# Mutating a minibinder against a PadR-domain protein

The target is the transcription regulator PadR N-terminal domain-containing protein from Halobacteria.

Target sequence: MEDLNAFQRDLLYVNESVGEASGLEIKDVLDSHYDEEIDTSRLYPNLDELVDRGLIDKGSIDGRTNSYTLSEEGHQALAARREWEESLKPTD

Starting binder sequence: DLEEEYERVYKEKDEFVDYMEILKEQGVSRSELIKLIYKFLSGIKNKKLKKKIKDEFYEFLYSL

A model of the two together, with the target as the first chain:
Amino acid sequence: MEDLNAFQRDLLYVNESVGEASGLEIKDVLDSHYDEEIDTSRLYPNLDELVDRGLIDKGSIDGRTNSYTLSEEGHQALAARREWEESLKPTD
Amino acid sequence: DLEEEYERVYKEKDEFVDYMEILKEQGVSRSELIKLIYKFLSGIKNKKLKKKIKDEFYEFLYSL
Repeated sequence: MEDLNAFQRDLLYVNESVGEASGLEIKDVLDSHYDEEIDTSRLYPNLDELVDRGLIDKGSIDGRTNSYTLSEEGHQALAARREWEESLKPTD
Repeated sequence: DLEEEYERVYKEKDEFVDYMEILKEQGVSRSELIKLIYKFLSGIKNKKLKKKIKDEFYEFLYSL
């Protein structure tokens, strides 16, 4: 988590929300959030890096399309991130 | 004609996808396959179609 950029972190949150999904399904959610089209030449290398880091599990939908699913390690990393974000909130 | 370009491009895409699978089996690198994808894309005039085909090629490329 510490070495992830903001885009990679967004990918993890989206994958958590949608469950097992293709890269283009993840893109559709991010396109809506960003109100712009994400470049697939940016998307797919970043998804593969998250797979290489063990935060996303890669599967196959139909032999020519990958599926991506947040791994157990990915779920734990997001939970830790949320806890850290909560610790940063200003105290009244 | 936009409809003619869509038809032509999708026919060519089907053949190109098969060709990329063969090249991958022969050990052609992902970076070289990307170069071939951009050469294919350069022959597409319509911007929306080009973007759609690029997205489909990247989905396929990363499944190899």

Every structure and every effect on binding described here comes from computation, not experiment.

## Design 1: D55L+S63Y

How is a binder carrying D55L+S63Y predicted to fare against the target, compared with the starting design?

Result: It fares far worse, and no reliable complex is predicted. In the starting binder, D55 on helix 3 forms a salt bridge with target K27 and a hydrogen bond with target T40, while the binder's S63 lies against target R64 and T65 and hydrogen-bonds to the R64 backbone. Leucine cannot make aspartate's polar contacts, and tyrosine may be too bulky for serine's place, so either mutation could be responsible. The starting binder remains the working design.

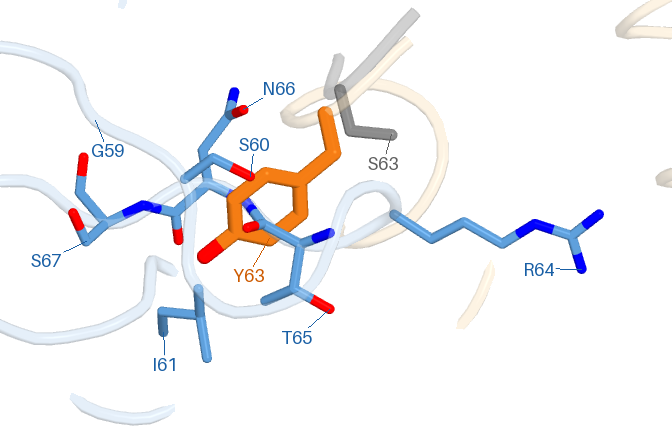
S63Y overlaid on the earlier pose, with the old side chain gray, the new one orange, and target residues, including R64, T65 and N66, blue. The close-ups each come from a single predicted structure, whose polar contacts are dashed; the text goes by what most predictions agree on, which may be fewer bonds.

## Design 2: E56Q+E59Q

What consequence does E56Q+E59Q have for binding to the target?

Result: Predicted binding becomes stronger. Both mutations replace a negative charge on the binder's helix 3 with a neutral amide of similar size. Position 56 has no lasting contact with the target before or after. E59 rests against target L24, Y44 and T65, and Q59 keeps L24 and T65. A neutral side chain may suit this uncharged patch better, although the contacts do not show which mutation helps. Both enter the working design.

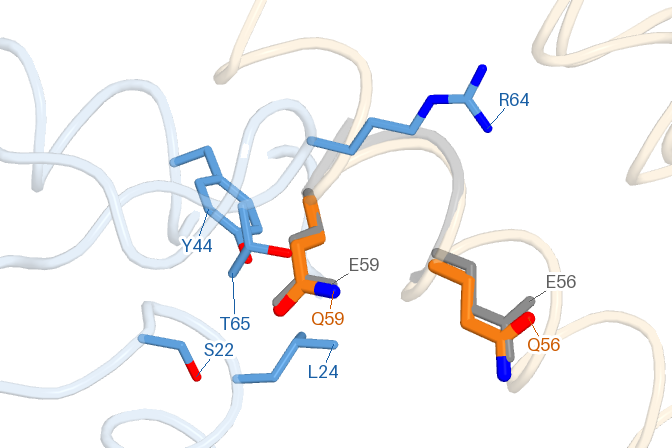
E59Q and E56Q, shown with target L24, Y44 and T65.

## Design 3: F60E+Y62D

Does F60E+Y62D strengthen the binder's hold on the target?

Result: No, predicted binding gets much weaker, and the binder cannot be placed with confidence. In the working design, F60 leans on target R64, while Y62 lies against target Y44, P45 and D48 and has a backbone hydrogen bond with target N66. Trading two aromatic rings for acids probably removes much of this packing, and D62 could also be repelled by target D48. Neither mutation is kept.

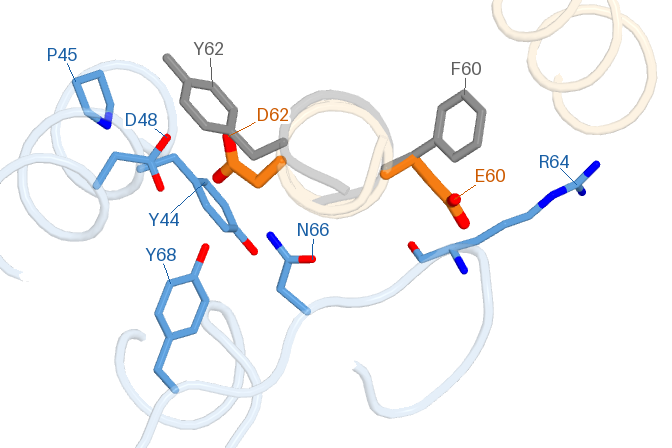
Y62D and F60E overlaid on the earlier pose, with target Y44, P45, D48 and R64.

## Design 4: D18E+K51Q

If we swap in D18E+K51Q, does the binder hold onto the target any differently?

Result: Yes, it is predicted to lose much of its hold. The binder's D18, on helix 1, forms a salt bridge with target R64, which the longer E18 only grazes. The binder's K51, on helix 3, forms a salt bridge with target E37, and Q51 keeps a contact but has no charge to offer. The binder's D55 also ends up near target E37, acid beside acid. The lost charge pairs and this repulsion may explain the drop, but the share of each mutation is unknown. The working design is unchanged.

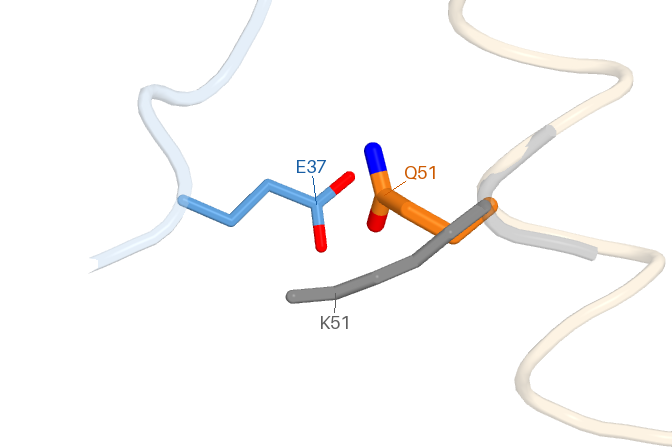
K51Q, shown with target E37.

## Design 5: D55K+Y62Q

Would D55K+Y62Q be a step backward for this binder?

Result: Yes, predicted binding worsens sharply, leaving no dependable model of the complex. The binder's D55 sits against target L24 and T40, hydrogen-bonds to T40 and pairs with target K27, so a lysine there would face another positive charge. Glutamine at 62 lacks the broad ring that meets target Y44 and P45. Both changes plausibly hurt, and both are discarded.

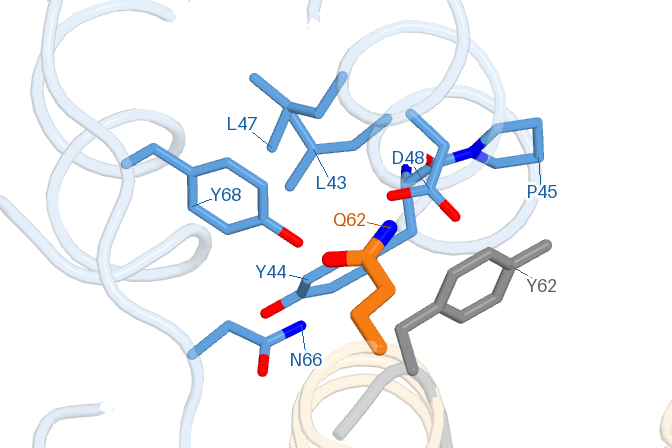
Y62Q overlaid on the earlier pose, with target Y44, P45, D48 and N66.

## Design 6: V17I+F60V

How does V17I+F60V fare against the target, compared with the working design?

Result: It is predicted to fare better. On the binder's helix 1, I17 rests against target R64 just as V17 does. On helix 3, the close contact between F60 and that same arginine dwindles to a light touch from V60. The extra carbon of isoleucine may fit the nonpolar part of the arginine better, or losing the ring may give it room, but the contacts alone do not explain the gain. Both mutations join the working design.

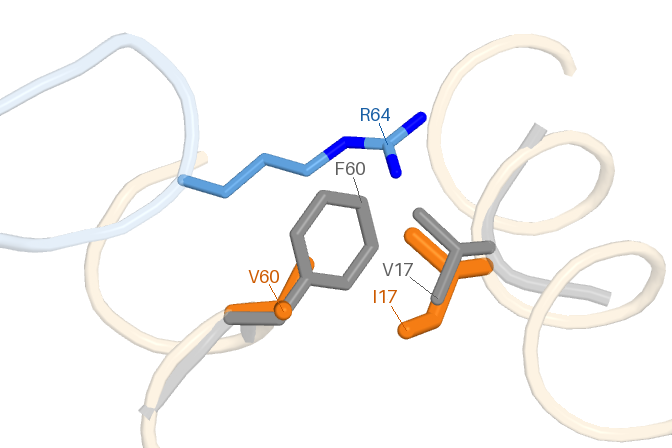
V17I and F60V, shown with target R64.

## Design 7: K54H+Y62E

What does K54H+Y62E do to binding?

Result: Predicted binding becomes far weaker, and the binder's position is uncertain. K54, on the binder's helix 3, forms a salt bridge with target D39, which a shorter, mostly neutral histidine is unlikely to maintain. Glutamate at 62 removes the ring and would bring a negative charge toward target D48. The working design keeps K54 and Y62.

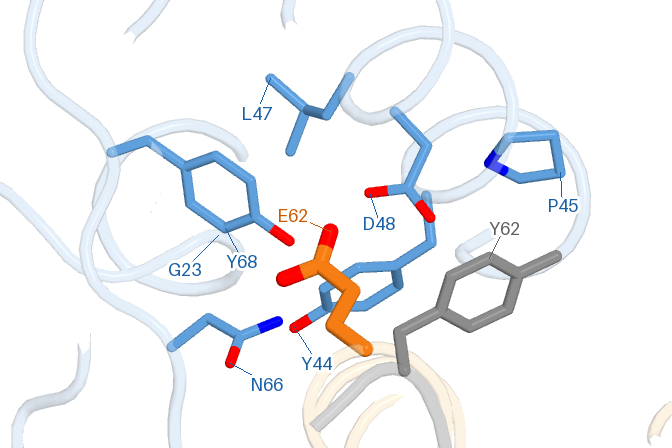
Y62E overlaid on the earlier pose, with target Y44, P45, D48 and N66.

## Design 8: K51H+D55L

Does K51H+D55L tighten the binder's grip on the target?

Result: No, computed binding gets much weaker, with no convincing bound arrangement. In the working design, K51 touches target E37, and D55 makes its salt bridge to target K27 and its hydrogen bond to target T40. Leucine can form neither bond, and histidine offers the target's glutamate less reach and less charge. This polar stretch of the target seems to need complementary charges. Both mutations are dropped.

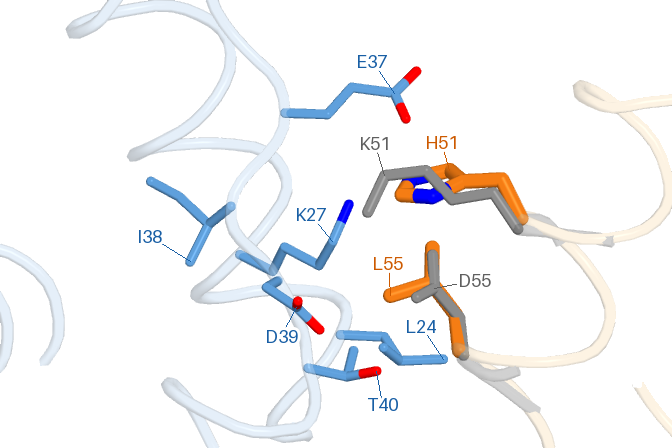
D55L and K51H overlaid on the earlier pose, with target K27, E37 and T40.

## Design 9: K54H+Y62H

With K54H+Y62H swapped in, does the binder hold on any differently?

Result: Yes, its predicted hold is far poorer, and it finds no well-defined place on the target. The salt bridge from the binder's K54 to target D39 is probably lost. Histidine keeps an aromatic ring at 62, but a smaller, more polar one that may cover target Y44 and P45 less well. The two effects cannot be separated, and the working design stands.

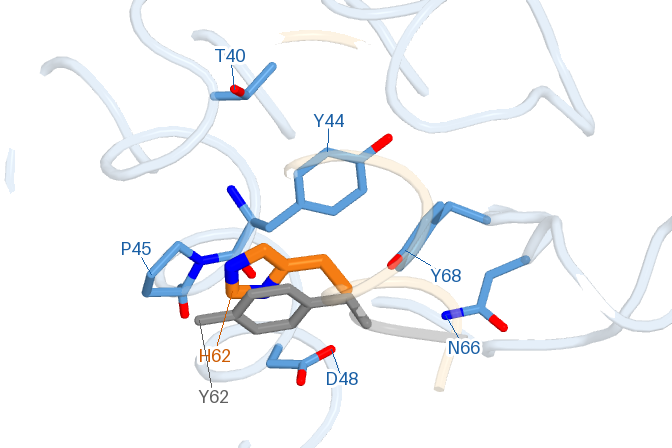
Y62H overlaid on the earlier pose, with target Y44, P45, D48 and N66.

## Design 10: K51V+Q59I

Would K51V+Q59I set this binder back?

Result: Yes, modelled binding worsens greatly. V51 loses the contact that K51 has with target E37. I59 keeps target L24 and T65 and adds target Y44. Elsewhere, the binder's Y62 gains a backbone hydrogen bond with target K58, but the binder's D55 loses its salt bridge to target K27. The losses at these charged sites may outweigh the new contacts, so added contacts need not mean a better design. Neither mutation carries forward.

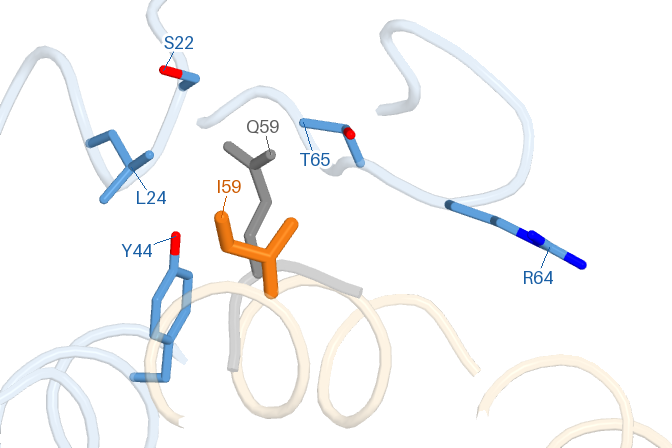
Q59I, shown with target L24, Y44 and T65.

## Design 11: I17M+E21H+R30K+Y62H

How does I17M+E21H+R30K+Y62H compare with the working design?

Result: It fares far worse in the prediction, which yields no trustworthy complex. The mutations affect all three binder helices. In the working design, I17 touches target R64, E21 forms a salt bridge with that arginine, and R30, on helix 2, forms one with target D48. Histidine at 21 removes the negative charge, lysine at 30 keeps the positive charge but changes its geometry, and histidine at 62 shrinks the ring facing target Y44. No single mutation can be blamed, and none is kept.

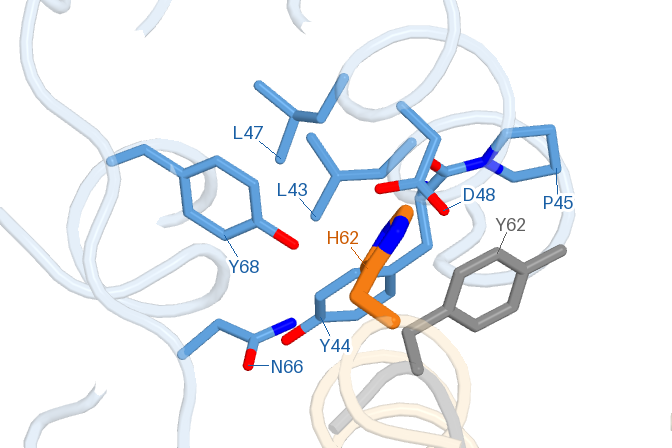
Y62H overlaid on the earlier pose, with target Y44, P45, L47 and D48.

## Design 12: I17W+K51H

What consequence does I17W+K51H have for binding?

Result: Binding is predicted to become much weaker, with no reliable placement of the binder. Tryptophan may be too large for the spot where the binder's I17 meets target R64, and histidine may fail to reach target E37 as K51 does. The working design stays as it is.

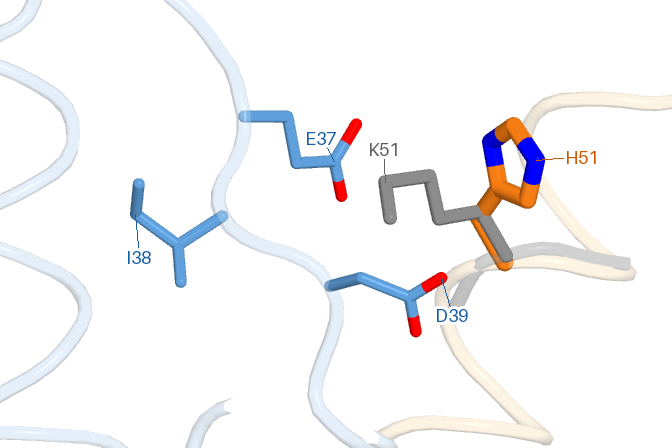
K51H, shown with target E37, I38 and D39.

## Design 13: Y58S+Y62F

Does Y58S+Y62F strengthen the binder's hold?

Result: No, predicted binding falls steeply, and the complex is no longer well defined. Y58, on the binder's helix 3, lies across target T40, S41 and Y44, a surface that serine is probably too small to cover. Phenylalanine at 62 keeps the ring and loses only the hydroxyl. That looks like the milder change, but this pair cannot show whether it is tolerated. Both tyrosines stay in the working design.

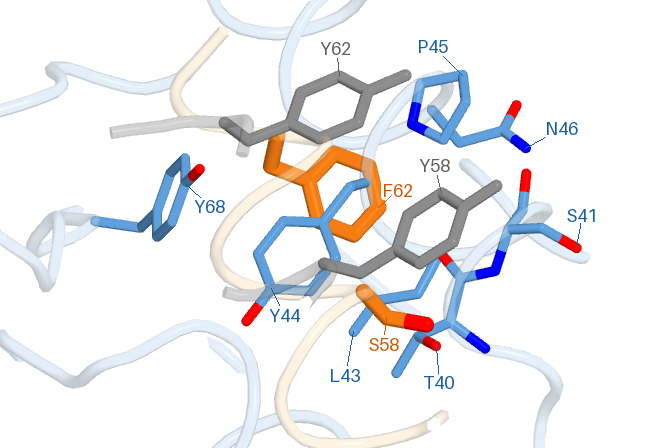
Y62F and Y58S overlaid on the earlier pose, with target T40, S41, Y44 and P45.

## Design 14: R30N+Y58I

If we bring in R30N+Y58I, does the binder's hold change?

Result: Yes, it is expected to hold far less well, and no clear binding mode emerges. Asparagine is short and neutral, so it cannot replace the salt bridge from the binder's R30 to target D48. Isoleucine at 58 is hydrophobic, but its branched shape may be a poor substitute for a flat ring against target T40, S41 and Y44. Both mutations are set aside.

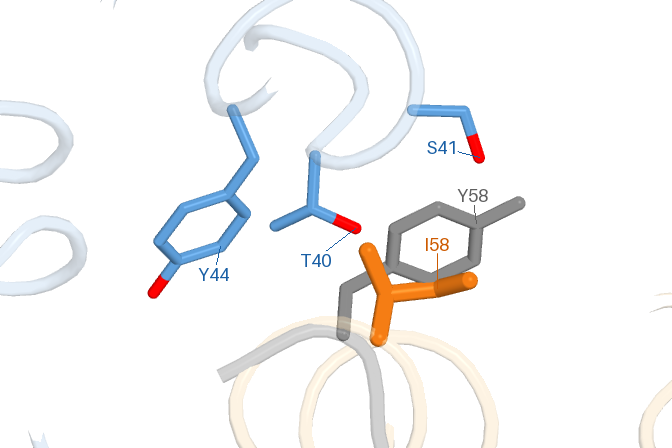
Y58I, shown with target T40, S41 and Y44.

## Design 15: E21R+Y62L

Would E21R+Y62L be a step backward?

Result: Yes, computed binding worsens markedly, and the binder lacks a credible docked position. E21R turns the binder's salt-bridge partner for target R64 into a like charge that probably repels it. Leucine at 62 offers nonpolar surface, but no aromatic face for target Y44 and P45. The working design takes neither mutation.

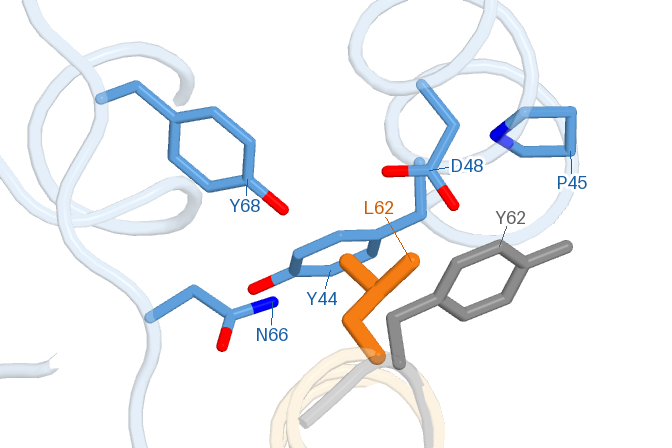
Y62L overlaid on the earlier pose, with target Y44, P45, D48 and N66.

## Design 16: D18E+I22A+K50R+S63A

How does D18E+I22A+K50R+S63A fare, compared with the working design?

Result: It is predicted to fare better. The binder's A63 still nestles against target R64 and T65, though without serine's hydrogen bond to the R64 backbone. E18 gives up the salt bridge from D18 and only brushes target R64, while the binder's V60 now settles against that arginine. Binder positions 22 and 50 have no persistent target contact before or after. Closer nonpolar packing may offset the lost polar bonds, but the contacts do not clearly explain the gain or credit any one mutation. D18E also appears in the much poorer Design 4, which suggests that K51Q or the different sequence context matters there. All four mutations enter the working design.

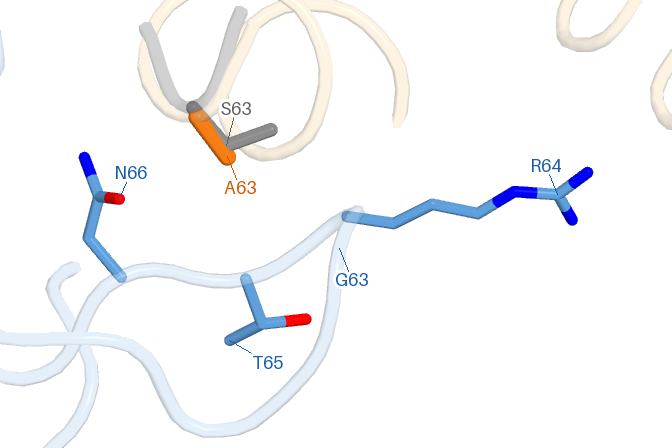
S63A, shown with target G63, R64, T65 and N66.

## The final design

Design 16 is the best overall, with a confidently modelled interface and far better predicted binding than the start. It carries V17I+D18E+I22A+K50R+E56Q+E59Q+F60V+S63A.

Final binder sequence: DLEEEYERVYKEKDEFIEYMEALKEQGVSRSELIKLIYKFLSGIKNKKLRKKIKDQFYQVLYAL

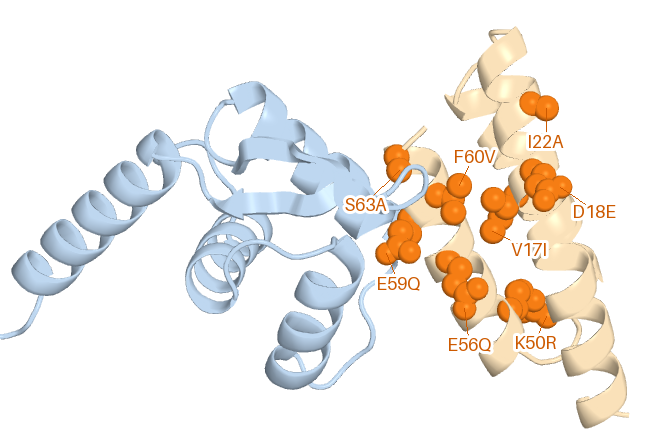
The whole final complex, with the target pale blue, the binder pale orange and the side chains that differ from the start as orange spheres.

## What does this target want from a binder?

The predictions favor an interface carried mainly by the binder's helix 3, with tyrosines at 58 and 62 covering target T40, S41, Y44, P45 and D48. Around them, they favor matched charges: binder D55 with target K27, binder K51 with target E37, binder K54 with target D39, binder R30 with target D48, and binder E21 with target R64.

Near target R64, they favor small or medium nonpolar side chains, as in the binder's I17, V60 and A63. The salt bridge from binder position 18 and the hydrogen bond from 63 appear dispensable in the final sequence. Beside target L24 and T65, the favored designs carry a neutral glutamine at 59.

The predictions argue against replacing either tyrosine with something smaller or charged, neutralizing or reversing the matched charges, and putting large rings at 17 or 63. Because every design changes several residues at once, these preferences are inferences from combinations of mutations.